Mutations in an antibody Fv designed against a PilZ domain-containing protein

The starting design was an antibody Fv modelled against a PilZ domain-containing protein from Nitrospiraceae. All structures were predicted, and each effect came from comparing computed interfaces, with nothing measured.

Target: MAPDTPTSKPSARDRRAYFRVNTVLPISIQAETDTTEGEFIEKSVNISGGGMSVTVNVAYRPDDVLSITLILPDQVTFKTYAEVLWLDPLPYHAGTYRLHARFVRMNTQNQELLIRHILGFQRSRLENHYSA

Starting design: VH: QVQLQQSDAELVKPGASVKISCKASGYNIDKLSLHWVKQKPEQGLEWIGYIKPKKGKTKYNEKFKGKATLTADKSSSTAYMQLNSLTSEDSAVYFCKMMVSFYWGQGTTLTVSS VL: DIVMTQSQKFMSTSLGNRVSVTCKASQNVDLFMAWFQQKPGQSPKTLIYSIYTRYSGVPDRFTGSGSGTDFTLTINNVQSEDLAEYFCQQSDSDPTTFGGGTKLEIK

Predicted starting complex, target first:
């Protein structure tokens, strides 16, 4: 279809997938094979349209696939999967790790929804930065 | 959208007990924590504790241990707070809220009067 | 317990003005800081969470700023419906605690 599709600059929406924000969100994290209902805990997360990092107390392994559910503002429940990239042990908190993961199996509609919420978070930060 | 509906105002005598309800609609409370907050005129807001209805896990502000008991009924999506051995110091508006940061019930006024 | 201090109990302003409500935490609370608005006879409503983020439906004339221990809620272009009491809250450590509140009057 696209013969020599030009290597055009990404659309405004594509660029927005790279923005990362820090926020506190209710999150449930489970191994993909875990069929039990997860518990939501409010956690400080770093999140973009492509991935996230968050503190966990389970030593997941690289390439593990996790089921992640977020509750976004306005009660939007967002379910997705993430592949573990790596974990950093936290030196002052035994048994805790900073999980770094990328989103996988995400359809376009879900990615757009997530990006829109992330841009809302970022807009508030940018307005504070420039208005201060 | 989540709505938290609390039971009606109560007028009770010292020494009695009261049970205040908080019914959630628009979300499954089984997955979330329900928090309770006390507001007295001119004394501000105090956190009482939370319950996580899935397993009934509770946590209390030390100030309210023995005063408050938190329970939940998952089938009715309703959380409860029982206050025991009431005194005039317990007269306040009590709020339930979902999670720490987000949704508040409308409040329940408790008046303890001899 | 983490003490949240709002040093101004009352503030007075005029329509259209800019007002800043301050809140100081007794220790670093990371991103776990929120602002609430409470009008007479009503329950609190969330304005801002995670220091900066406006809750859905909150006008963009409300902004949050600060870090660590020092936080500010700024109301630009004050409107008559902004007559309310404003509270900060930390949720970094249990027990979660609230500021004493700041009542905004419009003269």
């Amino acid at each position: 279809m696209a013969p020599d599709t030009p290597t055009s600059k990404p659309s405004a929406r594509d660029r927005r997938a790279y923005f990362r924000v820090n926020t506190v969100l209710p999150i449930s994290i489970q191994a993909e094979t875990d069929t039990t209902e997860g518990e939501f805990i409010e956690k400080s997360v770093n999140i973009s349209g492509g991935g996230m990092s968050v503190t966990v107390n389970v030593a997941y392994r690289p390439d593990d696939v996790l089921s992640i559910t977020l509750i976004l503002p306005d009660q939007v429940t967002f379910k997705t999967y993430a592949e573990v990239l790596w974990l950093d042990p936290l030196p002052y908190h035994a048994g805790t790790y900073r999980l770094h993961a990328r989103f996988v199996r995400m359809n376009t509609q879900n990615q757009e929804l997530l990006i829109r919420h992330i841009l809302g978070f970022q807009r508030s930060r940018l307005e504070n930065h420039y208005s201060a | 959208q989540v709505q938290l509906q609390q039971s009606d105002a109560e007028l009770v005598k010292p020494g009695a007990s009261v049970k205040i309800s908080c019914k959630a609609s628009g979300y499954n409370i089984d997955k979330l924590s329900l928090h309770w907050v006390k507001q007295k005129p001119e004394q501000g807001l105090e956190w009482i504790g939370y319950i996580k209805p899935k397993k009934g896990k509770t946590k209390y502000n030390e100030k309210f241990k023995g005063k408050a008991t938190l329970t939940a009924d998952k089938s009715s999506s309703t959380a409860y707070m029982q206050l025991n051995s009431l005194t005039s110091e317990d007269s306040a508006v009590y709020f339930c809220k979902m999670m720490v940061s987000f949704y508040w019930g409308q409040g329940t006024t408790l008046t303890v009067s001899s | 317990d983490i003490v949240m201090t709002q040093s101004q109990k009352f503030m007075s302003t005029s329509l259209g003005n800019r007002v800043s409500v301050t809140c100081k935490a007794s220790q670093n609370v990371d991103l776990f800081m929120a602002w609430f608005q409470q009008k007479p006879g009503q329950s609190p409503k969330t304005l801002i969470y995670s220091i900066y983020t406006r809750y859905s439906g909150v006008p963009d004339r409300f902004t949050g700023s600060g870090s660590g221990t020092d936080f500010t809620l700024t109301i630009n272009n004050v409107q008559s419906e902004d007559l309310a009491e404003y509270f900060c809250q930390q949720s970094d450590s249990d027990p979660t605690t609230f500021g004493g509140g700041t009542k905004l009057e419009i003269k």

Numbering is sequential along each chain, not by an antibody scheme. Binder residues carry a VH or VL label, and unlabelled residues belong to the target. The VH loops lay against Glu37, Glu39 and Phe40 in a target loop, and against the strand residues Pro26, Gln75 and Thr77. VL covered Asn22 to Val24 and Ser44, while its CDR-L2 reached the helical residues Phe121, Arg125, Glu127 and Asn128. Each variant was compared with the baseline, meaning the best design up to that point.

VL Y52S with VL Y55S, both in CDR-L2, was predicted to leave the binder holding the target less tightly. VL Tyr52 had packed against Arg125 and Asn128, whereas VL Tyr55 had no steady contact. The variant could not be placed with confidence. Serine cannot reach across an arginine side chain as an aromatic ring can, although the second mutation may also have mattered.

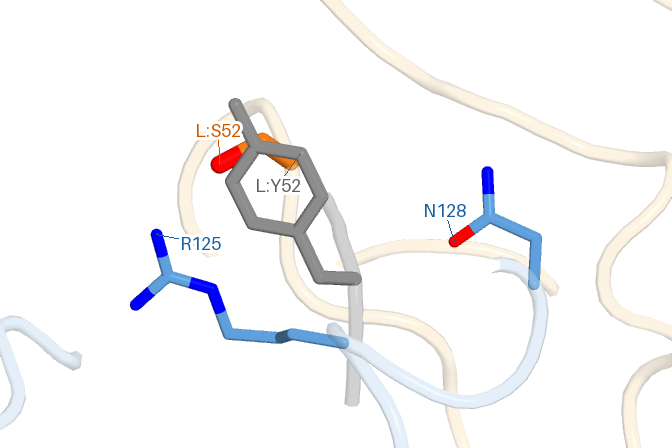
VL Y52S near Arg125 and Asn128, with the old side chain gray, the new one orange and target residues blue. Each close-up shows one of several predicted models, with close polar atoms joined by dashes; a bond that most other predictions lack is treated as absent in the text.

Versus the baseline, the variant with VH V100G in CDR-H3 and VL T53I in CDR-L2 was computed to be the stronger binder. VH Val100 had only grazed Glu42, but glycine hydrogen-bonded to it through the backbone, perhaps because losing the side chain allowed a closer approach. VL Ile53 kept the threonine's contact with Phe121 and offered that ring a more hydrophobic partner. Nearby, VL Tyr52 gained a hydrogen bond to the Asn22 backbone. Both mutations were carried forward, their contributions unseparated.

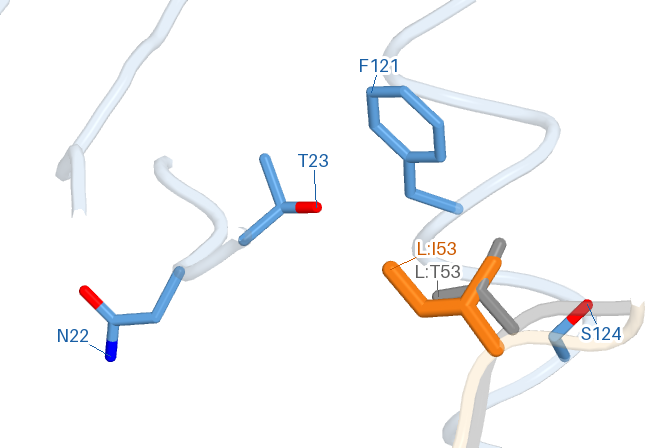
VL T53I with Asn22, Thr23, Phe121 and Ser124.

Next to the baseline, the variant with VH S101K in CDR-H3 and VL Y52W was predicted to bind far worse. VH Ser101 had made no steady contact, while VL Tyr52 had bonded to the Asn22 backbone and rested on Arg125. No reliable pose emerged. Tryptophan is bulkier than tyrosine and lacks its hydroxyl, but a long, charged lysine in CDR-H3 could equally have been responsible.

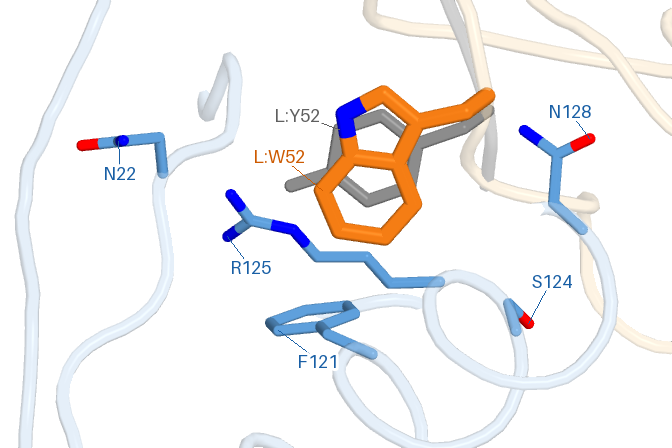
VL Y52W laid onto the earlier design's pose, with Asn22, Phe121, Arg125 and Asn128.

Modelling VH K54G, in CDR-H2, suggested essentially unchanged binding. The lysine had packed against Glu37 and formed a salt bridge with it. Glycine did neither, and VH Tyr27 also lost its packing on Gln75. That salt bridge thus seemed dispensable, as solvent-exposed ion pairs often are. The baseline was kept.

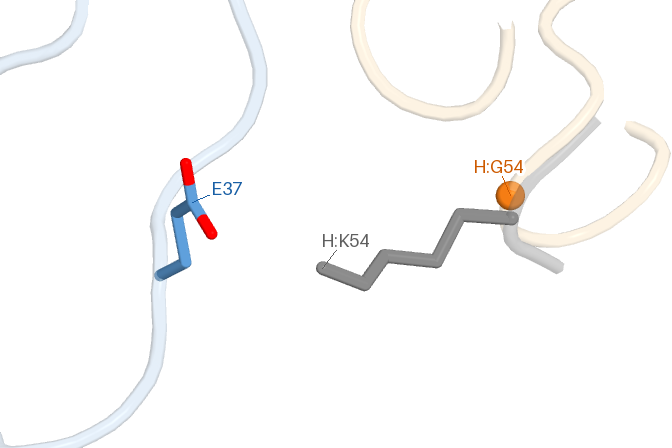
VH K54G beside Glu37.

Given VH Y27N in CDR-H1 and VH K52Y in CDR-H2, the binder was expected to bind better. VH Tyr27 had packed on Gln75, which the smaller asparagine hardly reached, but the neighbouring VH Asn28 now hydrogen-bonded to the Gln75 backbone and Thr77. VH Tyr52 kept the lysine's packing on Glu39 without its salt bridge, and VH Lys31 replaced VH Lys54 as the partner of Glu37. A better-seated CDR-H1 may explain the gain, though neither mutation was tested alone. Both entered the baseline.

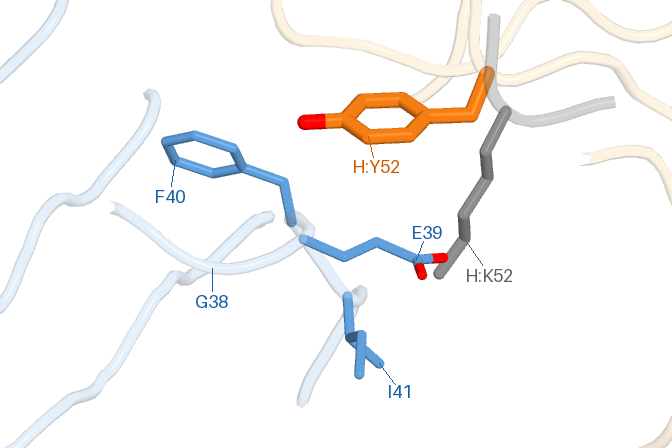
VH K52Y with Gly38, Glu39, Phe40 and Ile41.

With VH N28Q and VH Y52K, the binder appeared in the model to bind less tightly. VH Asn28 had packed on Ile71 as well as bonding to Gln75 and Thr77, whereas glutamine, one methylene longer, only brushed the latter residues. VH Lys52 recovered the Glu39 salt bridge and bonded to the Phe40 backbone, but VH Lys31 lost its pairing with Glu37. The restored charge apparently could not make up for the disturbed CDR-H1.

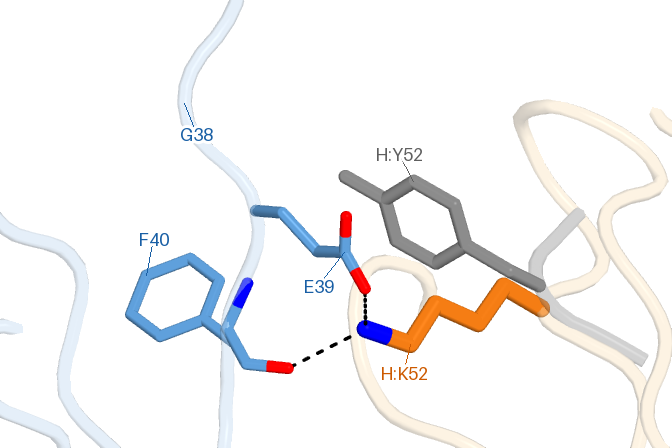
VH Y52K with Gly38, Glu39 and Phe40.

VL S50T, in CDR-L2, left the modelled binder holding the target about as tightly. Threonine kept the serine's hydrogen bond to the Val24 backbone but packed against Thr23 instead of bonding to it. VL Asp30 also lost its hydrogen bond to Ser44. Either small hydroxyl side chain seemed to suit this strand, and serine was retained.

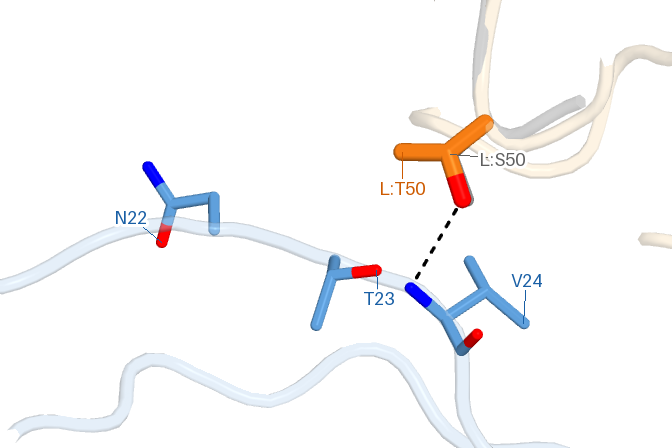
VL S50T with Asn22, Thr23 and Val24.

Versus the baseline, the variant with VH Y52R and VL S50D was predicted to be a much weaker binder. VH Tyr52 had rested on Glu39, and VL Ser50 had bonded to Thr23 and the Val24 backbone. The new complex had no dependable pose. Lysine at VH position 52 had been compatible with docking, so suspicion fell more on the aspartate, which lacks the hydroxyl donor and would press a charge against the strand.

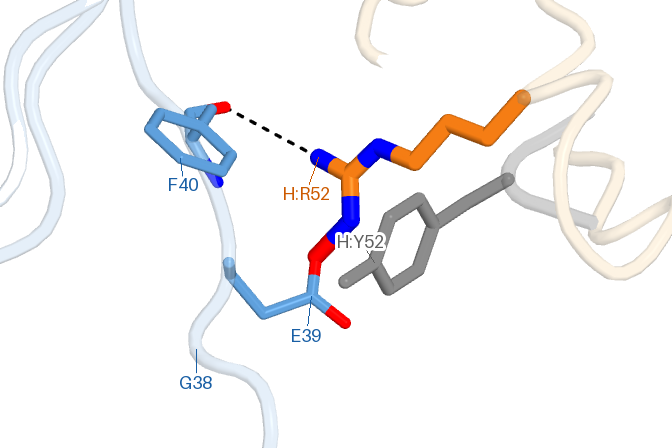
VH Y52R with Gly38, Glu39 and Phe40.

Next to the baseline, the variant with VH L32Q in CDR-H1 and VL R54Y in CDR-L2 was computed to bind far worse. VH Leu32 had packed on Pro26 and Phe40, while VL Arg54 lay only loosely against Ser124 and Glu127. The model found no convincing placement. A polar amide would be a poor match for that hydrophobic patch, although removing a positive charge near Glu127 may have contributed.

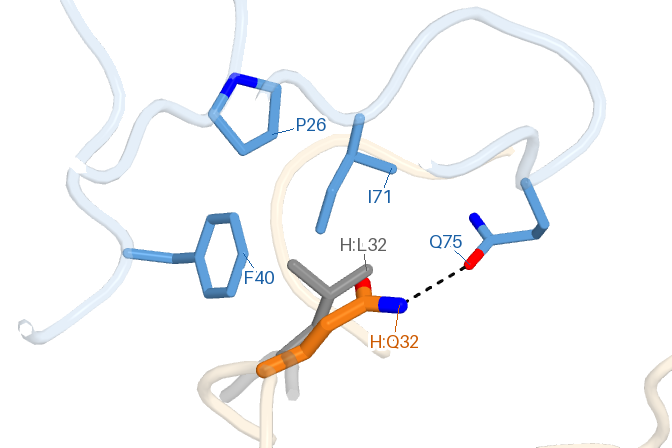
VH L32Q with Pro26, Phe40, Ile71 and Gln75.

Modelling VH Y50T in CDR-H2 with VL D30P in CDR-L1 suggested poorer binding. VH Tyr50 had lightly touched Glu39 and VL Asp30 had hydrogen-bonded to Ser44, but neither replacement made steady contact. The pose shifted: VH Lys54 returned to Glu37, while VH Leu32 left Phe40 and VH Lys57 lost its salt bridge to Glu39. The Ser44 bond had been lost without evident cost in VL S50T, so the wider shift seemed the likelier cause.

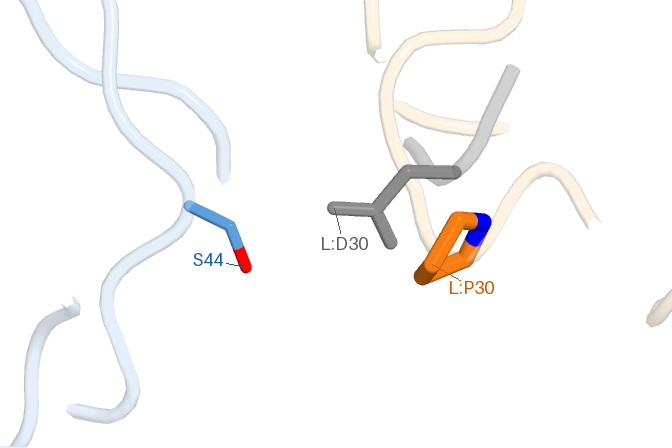
VL D30P beside Ser44.

Given VH S101P alone, the binder was predicted to bind better. The serine had skimmed Gln75, and the proline only skimmed Glu42, so the gain seemed indirect. Further along CDR-H3, VH Phe102 now packed on Pro73 and VH Tyr103 on Gln75, while the VH Asn27 backbone also bonded to Gln75. Proline restricts the backbone and may have held the loop in a shape that presented its aromatic rings. It was carried forward.

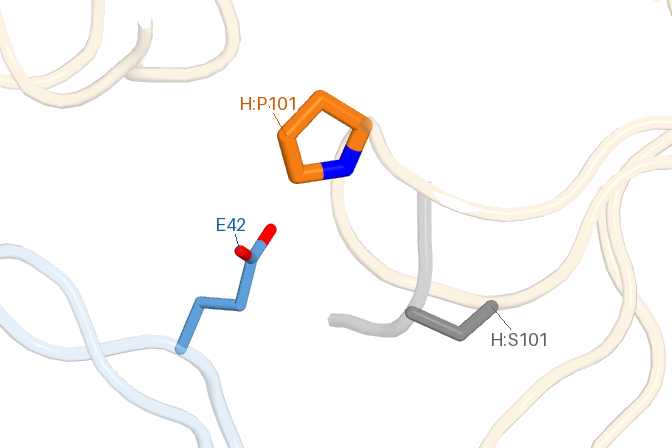
VH S101P near Glu42, with the old binder laid onto the new pose.

With VH Y52M and VH M99R, the latter in CDR-H3, the modelled binder appeared to bind far less tightly. VH Tyr52 had packed on Glu39, and VH Met99 on Pro26 and Glu42. The variant's position was left uncertain. Arginine might have paired with Glu42, but its charge was plausibly unwelcome beside Pro26, and the loss of the tyrosine ring could have added to the cost.

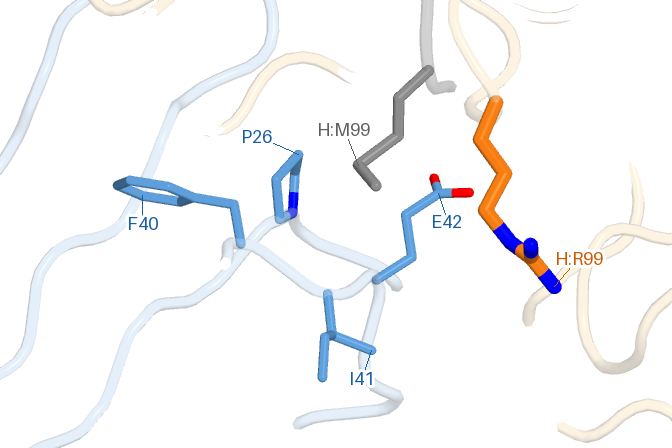
VH M99R laid onto the earlier design's pose, with Pro26, Phe40, Ile41 and Glu42.

VH G100E with VL S91D, the latter in CDR-L3, was expected to leave the binder holding the target much less tightly. Both original residues had sat at the edge of contact with Glu42, and no trustworthy pose was obtained after the change. Each mutation put a carboxylate near that glutamate, making repulsion a reasonable inference, and glutamate also added bulk where glycine had none.

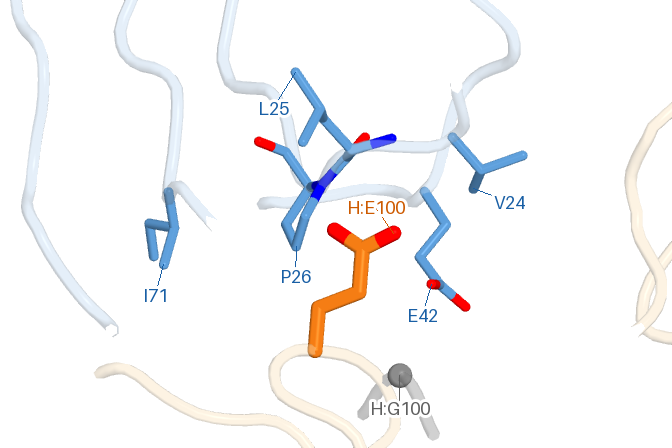
VH G100E laid onto the earlier design's pose, with Val24, Pro26, Glu42 and Ile71.

Versus the baseline, the variant with VH K31R in CDR-H1 and VH K57R in CDR-H2 was computed to be the stronger binder. VH Arg31 kept the lysine's salt bridge to Glu37 and its packing on Phe40 and Ile71, and added a hydrogen bond to Thr77. VH Arg57 kept the Glu39 salt bridge but no longer packed there. A guanidinium group can serve several acceptors at once, which may account for the gain. The pair was adopted together.

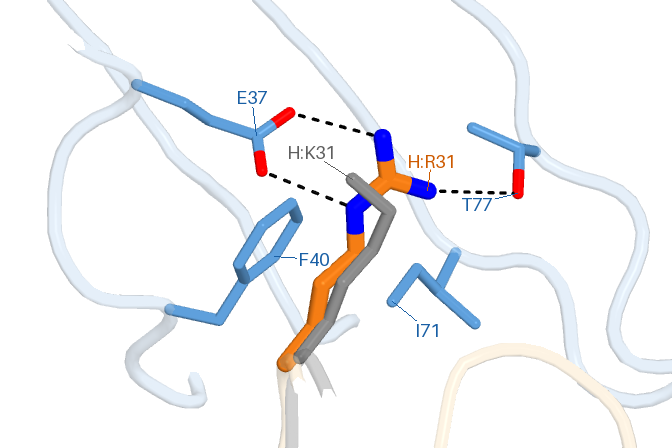
VH K31R with Glu37, Phe40, Ile71 and Thr77.

Next to the baseline, the variant with VH D30T in CDR-H1 and VH F102Y in CDR-H3 was predicted to bind worse. Neither residue at VH position 30 made steady contact. VH Phe102 had packed on Pro73, whereas tyrosine lay against Pro26, Ile71 and Gln75 and bonded to the Ile71 backbone. Meanwhile VH Asn27 and VH Asn28 lost their bonds to Gln75, and VH Asn28 left Ile71. The tyrosine may have gained its contacts by displacing CDR-H1, though the threonine could also have altered that loop.

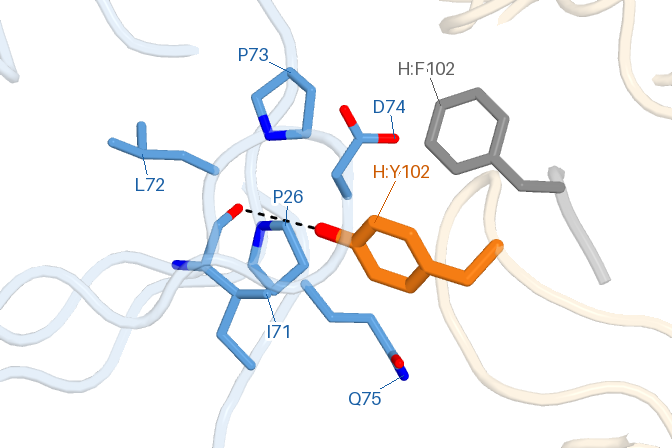
VH F102Y with Pro26, Ile71, Pro73 and Gln75.

The best design therefore combined VH Y27N, K31R, K52Y, K57R, V100G and S101P with VL T53I. It had a confidently modelled interface and was predicted to bind far better than the starting design.

Final design: VH: QVQLQQSDAELVKPGASVKISCKASGNNIDRLSLHWVKQKPEQGLEWIGYIYPKKGRTKYNEKFKGKATLTADKSSSTAYMQLNSLTSEDSAVYFCKMMGPFYWGQGTTLTVSS VL: DIVMTQSQKFMSTSLGNRVSVTCKASQNVDLFMAWFQQKPGQSPKTLIYSIYIRYSGVPDRFTGSGSGTDFTLTINNVQSEDLAEYFCQQSDSDPTTFGGGTKLEIK

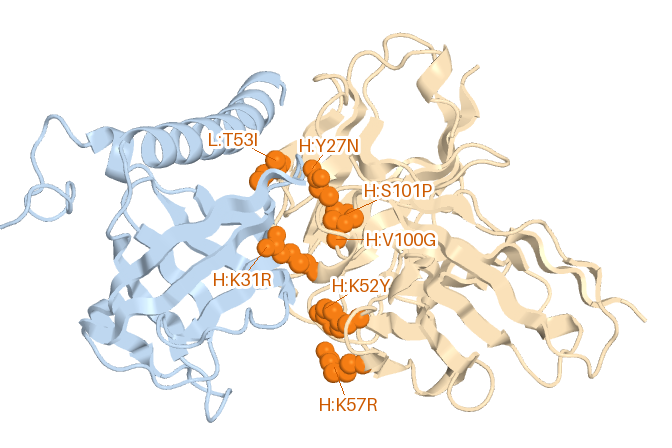
The final complex, with the target pale blue, the binder pale orange and side chains that differ from the start as orange spheres.

The predictions favored nonpolar side chains, VH Leu32 and VH Met99, on the patch formed by Pro26, Phe40 and Ile71. Around it they favored a short amide at VH Asn28 for Gln75 and Thr77, arginines at VH positions 31 and 57 for Glu37 and Glu39, and VH Tyr52 against Glu39. In CDR-H3, VH Gly100 and VH Pro101 suited the approach to Glu42, with VH Phe102 on Pro73. On the other side, the preferred residues were a small hydroxyl at VL position 50 for the Val24 backbone, VL Tyr52 for Arg125 and VL Ile53 for Phe121. Most of these preferences were inferred from paired mutations. With that caution, the predictions argued against acids near Glu42 or Val24, polar or charged groups on the hydrophobic patch, resizing VL Tyr52, and new contacts made at the expense of the hydrogen bonds from CDR-H1.